# Tuning a nanobody against a flavin reductase like protein

The target was the flavin reductase like domain-containing protein from Candidatus Altarchaeales.

Target sequence: MEIQNFYKLLAPRPVVLISTIDGNGNSDAAPYSFIMPVSQNPPLIGFSSVNTRKTLKNIRETKEFVVNIPTEEILPDLWKCAQYSGNERNDKISYANLTAEKSGKVNVPRIKECMAWIECRFFFEKEFNDRVLVVGEVVECEGKEGICPLHIGGNKFGISSRRLTV

Starting nanobody, numbered sequentially along the chain: QLQLVETGGGLVKPGGSLRLSCVVSGFTGGFYILAWVRQAPGKELEWVSSIGVAFGSTYYEDSVKGRFTISTDNAKNTLYLQMSSLKPEDTAVYYCARALGGRHDPEFDHWGQGTQVTVSS

Modelled complex:
């Protein structure tokens, strides 16, 4: 295995939708699987983005984002968020057949069809050659505990089908 | 260009009412906050009220709750502040402003020129 492919050994990973707002007030949403809890106190969550993503530009401008926990049922809509061209229109959540609704603490909309929401304020970032680690402070969270879908690779996803108690 | 133009200021007696307007132009999205911010003579800027345009959520500074009402008319791209039970301490220049962030420590990125409100006998 080529060393740059090391991350494939950590598959599957949880997949989320991250919603943001651009500098003109247009919503955006994109899927991420390079995501992890960072700290419980302070409450921090981190994700890694390719350094050219609109998500990153939006967070730098507005300092807010929402981590939306999808269900299995909306995986096709989540994948649609990954595939549309950079010239797409001004309401990308609606474009993906998803519904924007008011968040509790932040101005960034949350995605109604998701099962849980983690509302974040920008905390810090660290830039690498190809990616930026973005860390957000969690200012609000809501939803049901459940099985977050898993990203295997490319357009392949899974869900946990067996649970063990040890 | 994003522009914010306030009107409706003036002189009013204590206990009176006034409606401020702010015409908003030059933007394409709907997920932003509009706010009224005021500055009394010799004082710092003070946030008064805000409204989230997409969902209509309203917020008020404690001293104006129950006296002031913020609203929008999206067909006219206009923000309003209906002020009633006005007090001399409401005397200030009132600015219309926009923010893209949440309600605490909002970063207002666009401002109007302001309109003077004077509450005096």
């Amino acid at each position: 295995m080529e060393i740059q492919n090391f991350y494939k050994l950590l598959a599957p990973r949880p997949v989320v939708l991250i919603s943001t707002i651009d500098g003109n007030g247009n919503s955006d949403a994109a899927p991420y699987s390079f995501i992890m809890p960072v700290s419980q106190n302070p409450p921090l969550i981190g994700f890694s983005s390719v350094n050219t993503r609109k998500t990153l530009k939006n967070i730098r401008e507005t300092k807010e984002f929402v981590v939306n926990i999808p269900t299995e049922e909306i995986l096709p809509d989540l994948w649609k968020c990954a595939q549309y061209s950079g010239n797409e229109r001004n309401d990308k959540i609606s474009y993906a057949n998803l519904t924007a609704e008011k968040s509790g603490k932040v101005n960034v909309p949350r995605i109604k069809e998701c099962m849980a929401w983690i509302e974040c304020r920008f905390f810090f970032e660290k830039e690498f050659n190809d990616r930026v680690l973005v860390v957000g402070e969690v200012v609000e969270c809501e939803g049901k505990e459940g099985i977050c879908p898993l990203h295997i690779g490319g357009n392949k996803f899974g869900i946990s089908s067996r649970r063990l108690t040890v | 260009q994003l522009q914010l133009v306030e009107t409706g200021g003036g002189l009013v007696k204590p206990g009176g009412s006034l409606r401020l307007s702010c015409v908003v132009s030059g933007f394409t999205g709907g997920f932003y906050i509009l706010a009224w911010v005021r500055q009394a003579p010799g004082k710092e800027l003070e946030w008064v009220s805000s409204i989230g345009v997409a969902f209509g959520s309203t917020y008020y500074e404690d001293s104006v709750k129950g006296r002031f009402t913020i609203s929008t008319d999206n067909a006219k791209n206009t923000l309003y502040l209906q002020m009633s039970s006005l007090k001399p301490e409401d005397t200030a220049v009132y600015y219309c402003a926009r923010a893209l962030g949440g309600r605490h420590d909002p970063e207002f990125d666009h401002w109007g020129q302001g309109t003077q409100v004077t509450v005096s006998s």

All structures and outcomes here were predicted by a computer model, and none was measured in an experiment.

## CDR2 and the target loop around K102

The first variant, F55K+S57W, altered CDR2 of the starting design, which served as the parent. The binder's F55 had rested against target A100, E101, K102 and P109, while its S57 only grazed target K102. The model rated the variant far less likely to bind, and the parent was kept. No reliable bound arrangement emerged. A lysine may have been a poor substitute for a ring lying on alanine and proline, but the bulky tryptophan could also have been responsible.

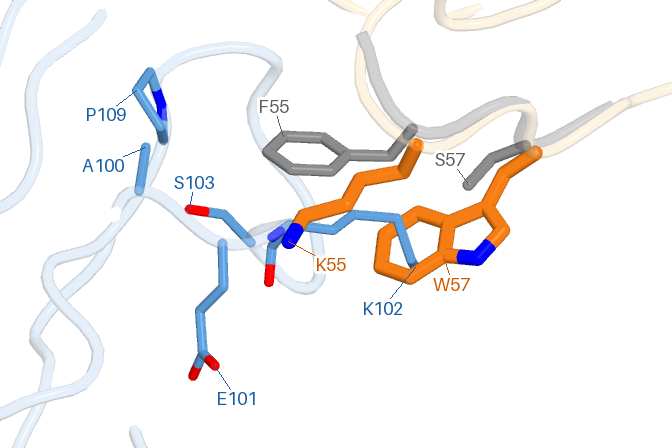
F55K+S57W laid onto the parent's pose, with old side chains in gray, new ones in orange and target A100, E101, K102, S103 and P109 in blue. Each close-up shows one of several predicted models, with close polar atoms joined by dashes; the text counts only contacts that most of the models share.

S57D changed only the serine that brushed target K102. This variant was predicted to be more likely to bind and became the parent. The aspartate settled against K102, and in CDR3 the binder's H104 gained a hydrogen bond to the backbone of target G104. A negative charge probably suited the neighboring lysine, although no salt bridge appeared.

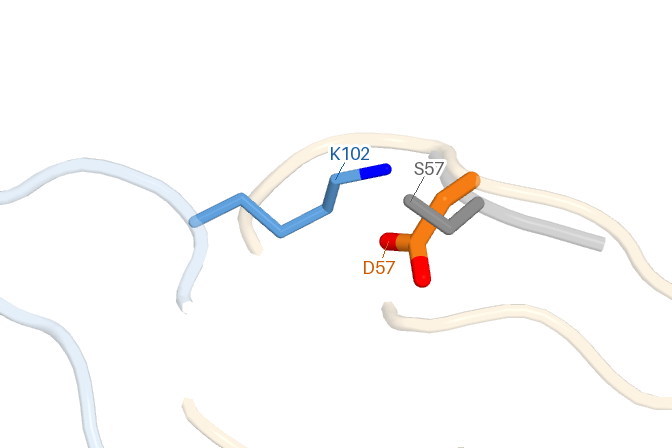
S57D beside target K102.

## CDR1 at target N107 and N24 to N26

I33T put a smaller, polar residue in place of the binder isoleucine that leaned on target N107. Binding became less likely, by the model, and the change was dropped. The threonine hydrogen-bonded to N107, but the backbone of binder F31 lost its own bond to that asparagine. The new polar contact seemed to come at the price of an existing one.

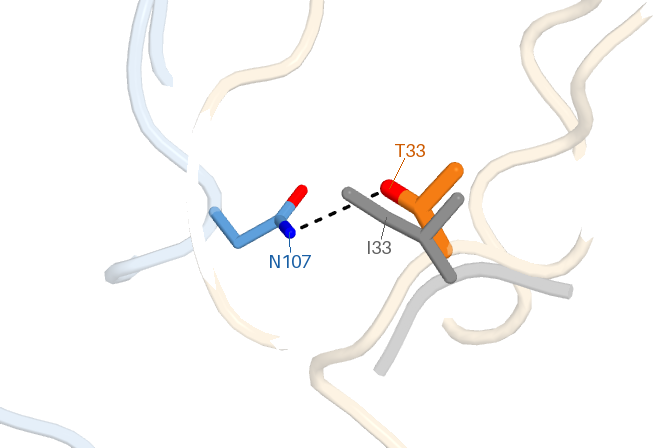
I33T beside target N107.

G29Y added a large ring to a binder glycine whose backbone had hydrogen-bonded to target N26 and to the backbone of target N24. The model judged this variant less likely to bind, so glycine stayed. The tyrosine merely skimmed N26, and its neighbors suffered too: binder T28 lost its bond to N26, G30 its backbone bond with target G25, and F31 its packing on G25. Glycine's small size and flexibility probably let the two backbones lie close together.

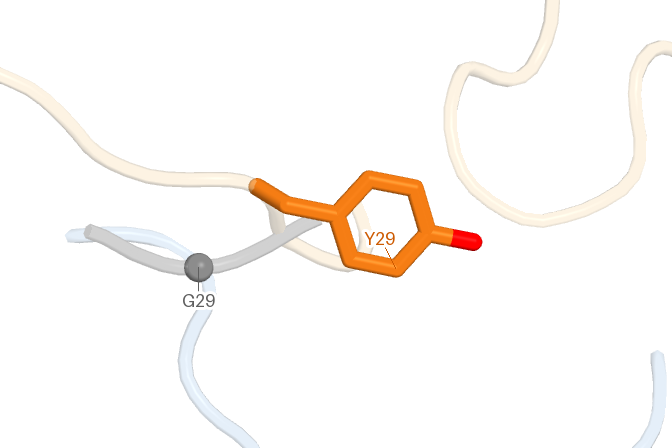
G29Y with the parent laid onto the variant's pose and no target residues drawn.

## Charged residues in CDR3 and CDR2

G101R gave a long, positive side chain to a CDR3 position that had made only glancing contact with target E64 and N107. The prediction was that this variant was more likely to bind, and it became the parent, now carrying S57D+G101R. The arginine lay against target K63 and E64. Its length probably let it cover surface that glycine could not reach, and its charge may have complemented the glutamate.

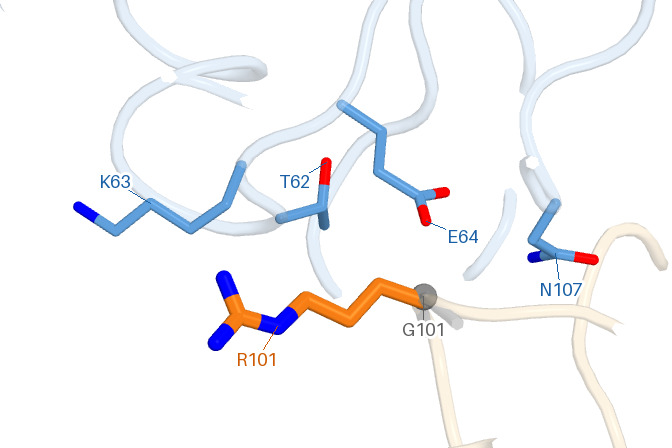
G101R with target T62, K63, E64 and N107.

F55E+D57E placed glutamates in CDR2, where binder F55 had covered target A100, E101 and K102, and D57 had met K102. By the model, the pair was far less likely to bind, and it was discarded. The nanobody could not be placed with confidence. Both variants that replaced F55 with a charged residue fared badly, which suggested that the ring mattered, though each also changed position 57.

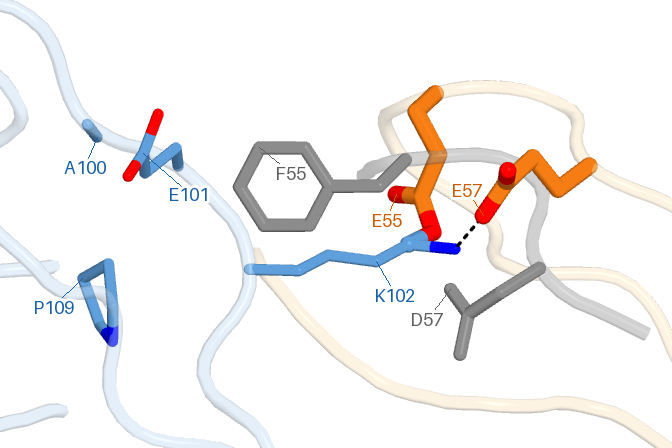
F55E+D57E with target A100, E101, K102 and P109.

D57Q exchanged the binder aspartate beside target K102 for a longer, neutral amide. The variant came out less likely to bind in the model, and D57 was retained. Glutamine still lay against K102, but binder R103 lost its hydrogen bond to the backbone of target N107. Touching the lysine was apparently not enough, and aspartate's advantage over both serine and glutamine plausibly came from its charge.

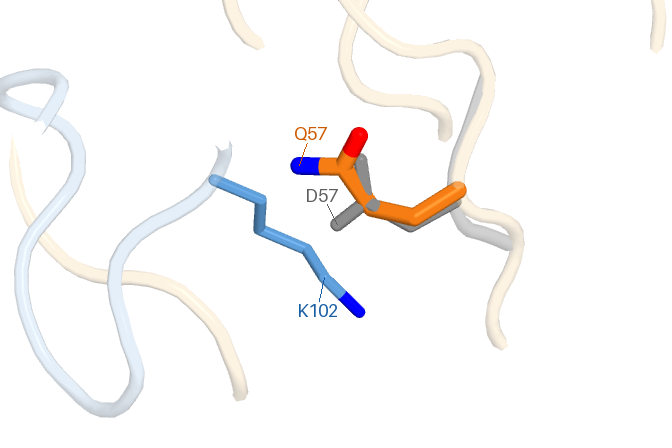
D57Q beside target K102.

## CDR1 and CDR3 around the target loop from A100 to P109

F31K replaced a CDR1 ring that had nestled among target I21, G25, S27, A100 and P109, while its backbone hydrogen-bonded to G25 and N107. The model found binding far less likely, and the parent stood. There was no dependable pose to inspect, but a charged amine would probably be costly to bury in such a largely nonpolar site.

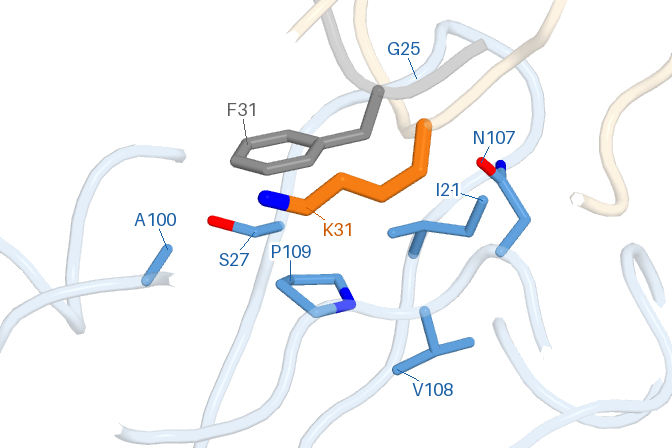
F31K laid onto the parent's pose, among target I21, G25, S27, A100, N107 and P109.

R103H shortened a CDR3 arginine that had lain against target K102, hydrogen-bonded to the backbones of target S103, V106 and N107, and paired its own backbone with that of K105. This variant was computed to be less likely to bind and was set aside. Histidine touched target K102 and K105 and bonded to the backbone of G104, but the earlier bonds were gone. It probably lacked the reach and the spread of hydrogen bond donors that let arginine engage this loop.

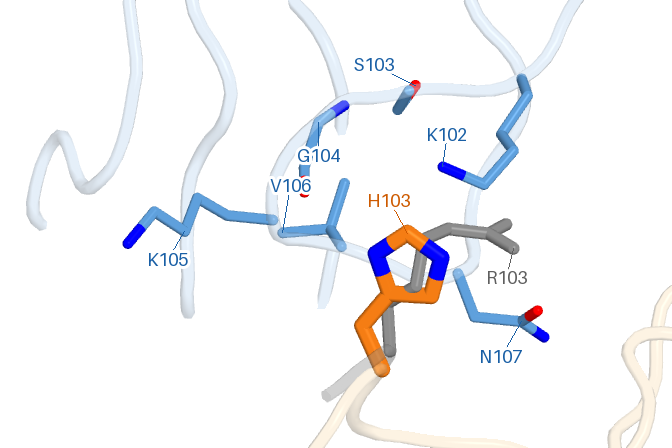
R103H with the target stretch from K102 to N107.

T28S removed a methyl group from the CDR1 threonine that hydrogen-bonded to target N26. The model rated the variant about as likely to bind as the parent, which stayed in place. Serine made the same bond, suggesting that the methyl contributed little.

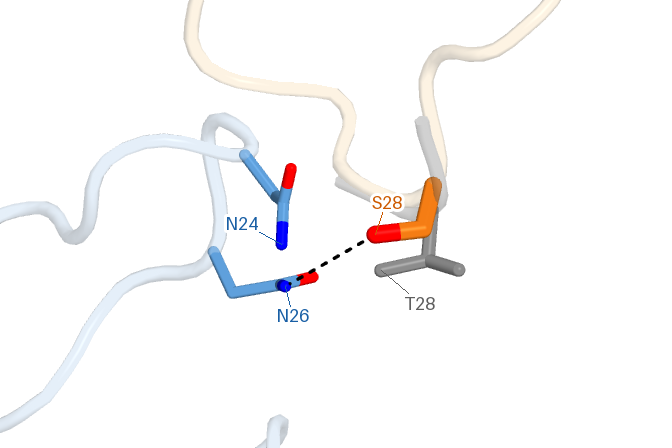
T28S with target N24 and N26.

I33P introduced proline where the binder's isoleucine had rested on target N107. The variant was far less likely to bind, according to the model, and was not kept. Its placement on the target was uncertain. Proline restricts the backbone and lacks an amide hydrogen, so it may have distorted the end of CDR1.

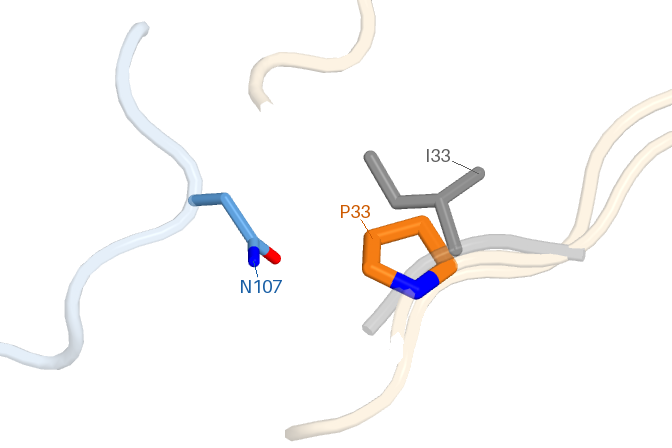
I33P laid onto the parent's pose, beside target N107.

R101Y substituted an aromatic ring for the binder arginine that spanned target K63 and E64. Predicted binding became less likely, and arginine remained. Tyrosine kept the contact with E64 but lost K63. Size alone therefore seemed not to explain the benefit of arginine, whose flexible reach or positive charge probably counted.

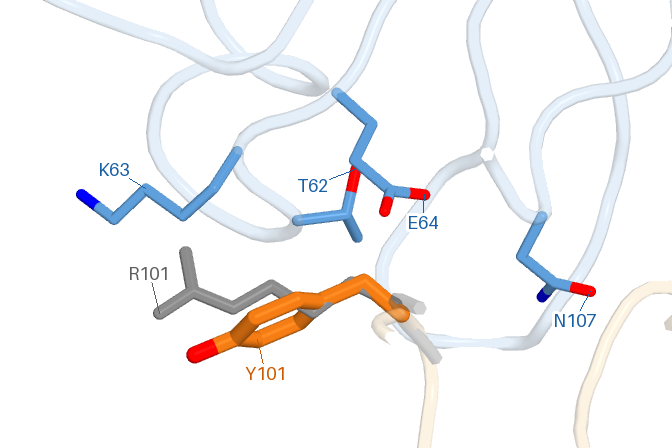
R101Y with target T62, K63, E64 and N107.

F31A cut away the binder ring that sat among target I21, G25, S27, A100 and P109. The model considered this variant less likely to bind, and it was not carried forward. Alanine preserved the backbone bonds to G25 and N107 but packed only on G25. Because those bonds survived, the decline pointed to the ring's packing as a contribution in its own right.

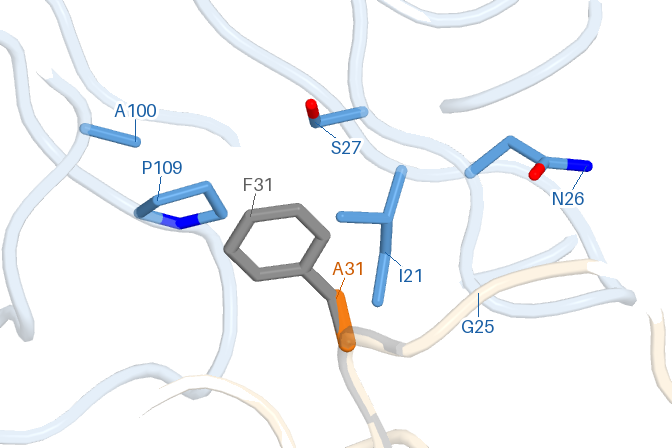
F31A among target I21, G25, N26, S27, A100 and P109.

## CDR3 at target E64, and neighboring CDR1

R101G+G102A changed adjacent binder residues: R101 had lain along target K63 and E64, and the backbone of G102 had hydrogen-bonded to E64. Together the changes made binding far less likely in the model, and both were dropped. The restored glycine hardly reached E64 or N107, while alanine kept the E64 bond. Binder R103 lost its bonds to the backbones of target K105 and N107, and its positive charge came close to that of target K102. Undoing G101R presumably explained part of the loss, and the alanine may have helped shift CDR3.

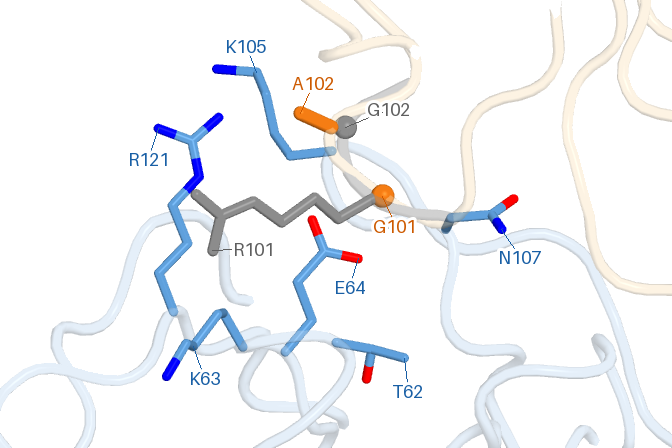
R101G+G102A with target T62, K63, E64, K105, N107 and R121.

I33Y+G102L enlarged both binder I33, which touched target N107, and binder G102, whose backbone bonded to target E64. The model judged the result far less likely to bind, leaving the parent unchanged. Tyrosine only brushed target K102 and N107, and leucine grazed N107 without the E64 bond. Binder R101 came away from target K63, and R103 from target K102 and S103. A new salt bridge between binder D57 and target K102 did not compensate. Crowding near N107 was a plausible cause, though it could not be assigned to either change alone.

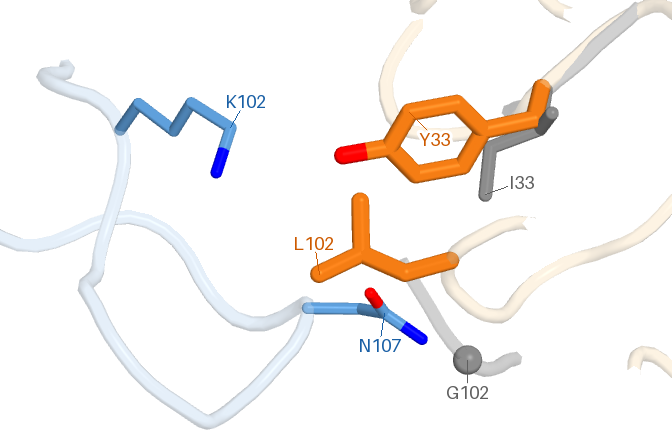
I33Y+G102L near target K102 and N107, with the parent laid onto the variant's pose.

## CDR1 along target N24 to S27

G26H+I33N altered a binder glycine that scarcely met target N24, along with the isoleucine resting on target N107. This variant was predicted to be less likely to bind and was passed over. Histidine found no lasting contact. The new asparagine and the backbone of binder G102 both hydrogen-bonded to N107, but binder F31 lost its backbone bond there. Binder G29 also lost its bond with target N24, and L100 its packing on target I21. The echo of I33T suggested that a polar residue at position 33 disturbed the bonding around N107, though G26H could have contributed.

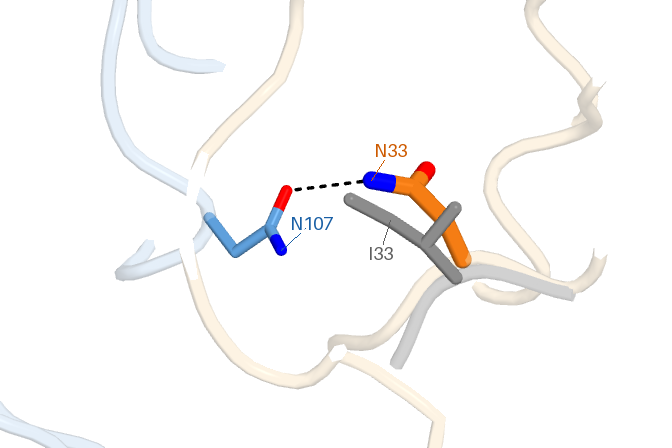
I33N beside target N107.

G30H+F31Y changed binder residues that both paired with the backbone of target G25, with F31 also bonding to N107 and filling the site formed by I21, G25, S27, A100 and P109. By the model, this variant was more likely to bind, and it became the parent. Histidine kept the backbone bond, and tyrosine reproduced the contacts of phenylalanine. The contacts therefore did not explain the gain, and neither change was tested alone.

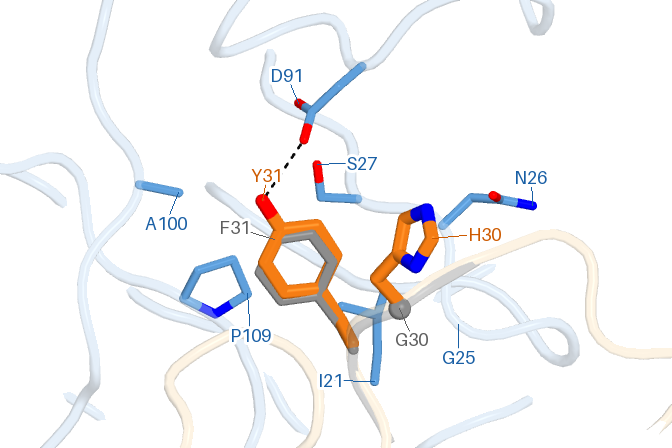
G30H+F31Y with target I21, G25, N26, S27, D91, A100 and P109.

T28S was then made in this new parent, where binder T28 still hydrogen-bonded to target N26. The predicted likelihood of binding was essentially unchanged, and threonine was kept. Serine again preserved the bond, so either small hydroxyl side chain appeared to serve.

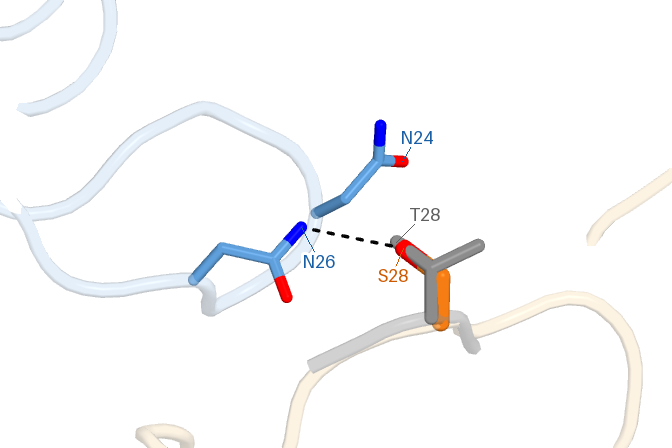
T28S beside target N24 and N26.

## What the target wants from a binder

The best design overall carried G30H+F31Y+S57D+G101R. The model placed it on the target with confidence and rated it far more likely to bind than the starting nanobody.

Final sequence: QLQLVETGGGLVKPGGSLRLSCVVSGFTGHYYILAWVRQAPGKELEWVSSIGVAFGDTYYEDSVKGRFTISTDNAKNTLYLQMSSLKPEDTAVYYCARALRGRHDPEFDHWGQGTQVTVSS

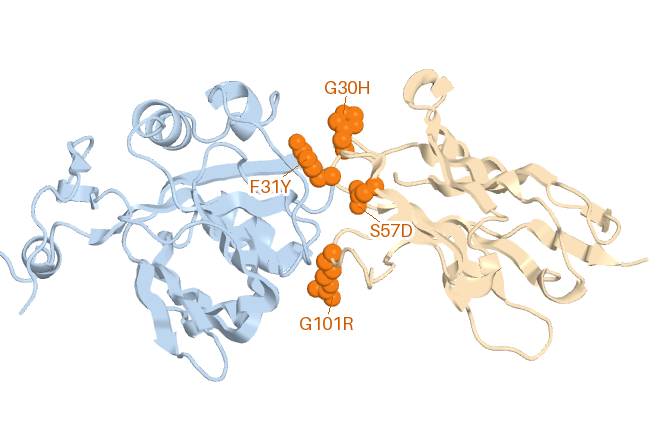
The whole final complex, with the target in pale blue, the binder in pale orange and the side chains that differ from the start as orange spheres.

In CDR1, the predictions favored an aromatic ring at binder position 31 to fill the site around target I21, A100 and P109, with the best result coming from Y31 alongside H30. They also favored glycine at 29 for close backbone pairing, and the nonpolar isoleucine at 33 against target N107. Threonine and serine did about equally well at 28.

In CDR2, the preferred residues were aspartate at 57 beside target K102 and phenylalanine at 55, although the evidence for that ring came only from paired changes. In CDR3, the model favored arginine at 101 across target K63 and E64, and arginine at 103 to hydrogen-bond with the target's loop backbone. Glycine was the safest choice between them, again judging from paired changes.

The predictions argued against charged residues in place of the aromatic rings, a polar residue or proline at binder position 33, and added bulk at 29 or, less certainly, 102. They also gave no net reward for a new hydrogen bond or salt bridge when established contacts nearby were lost.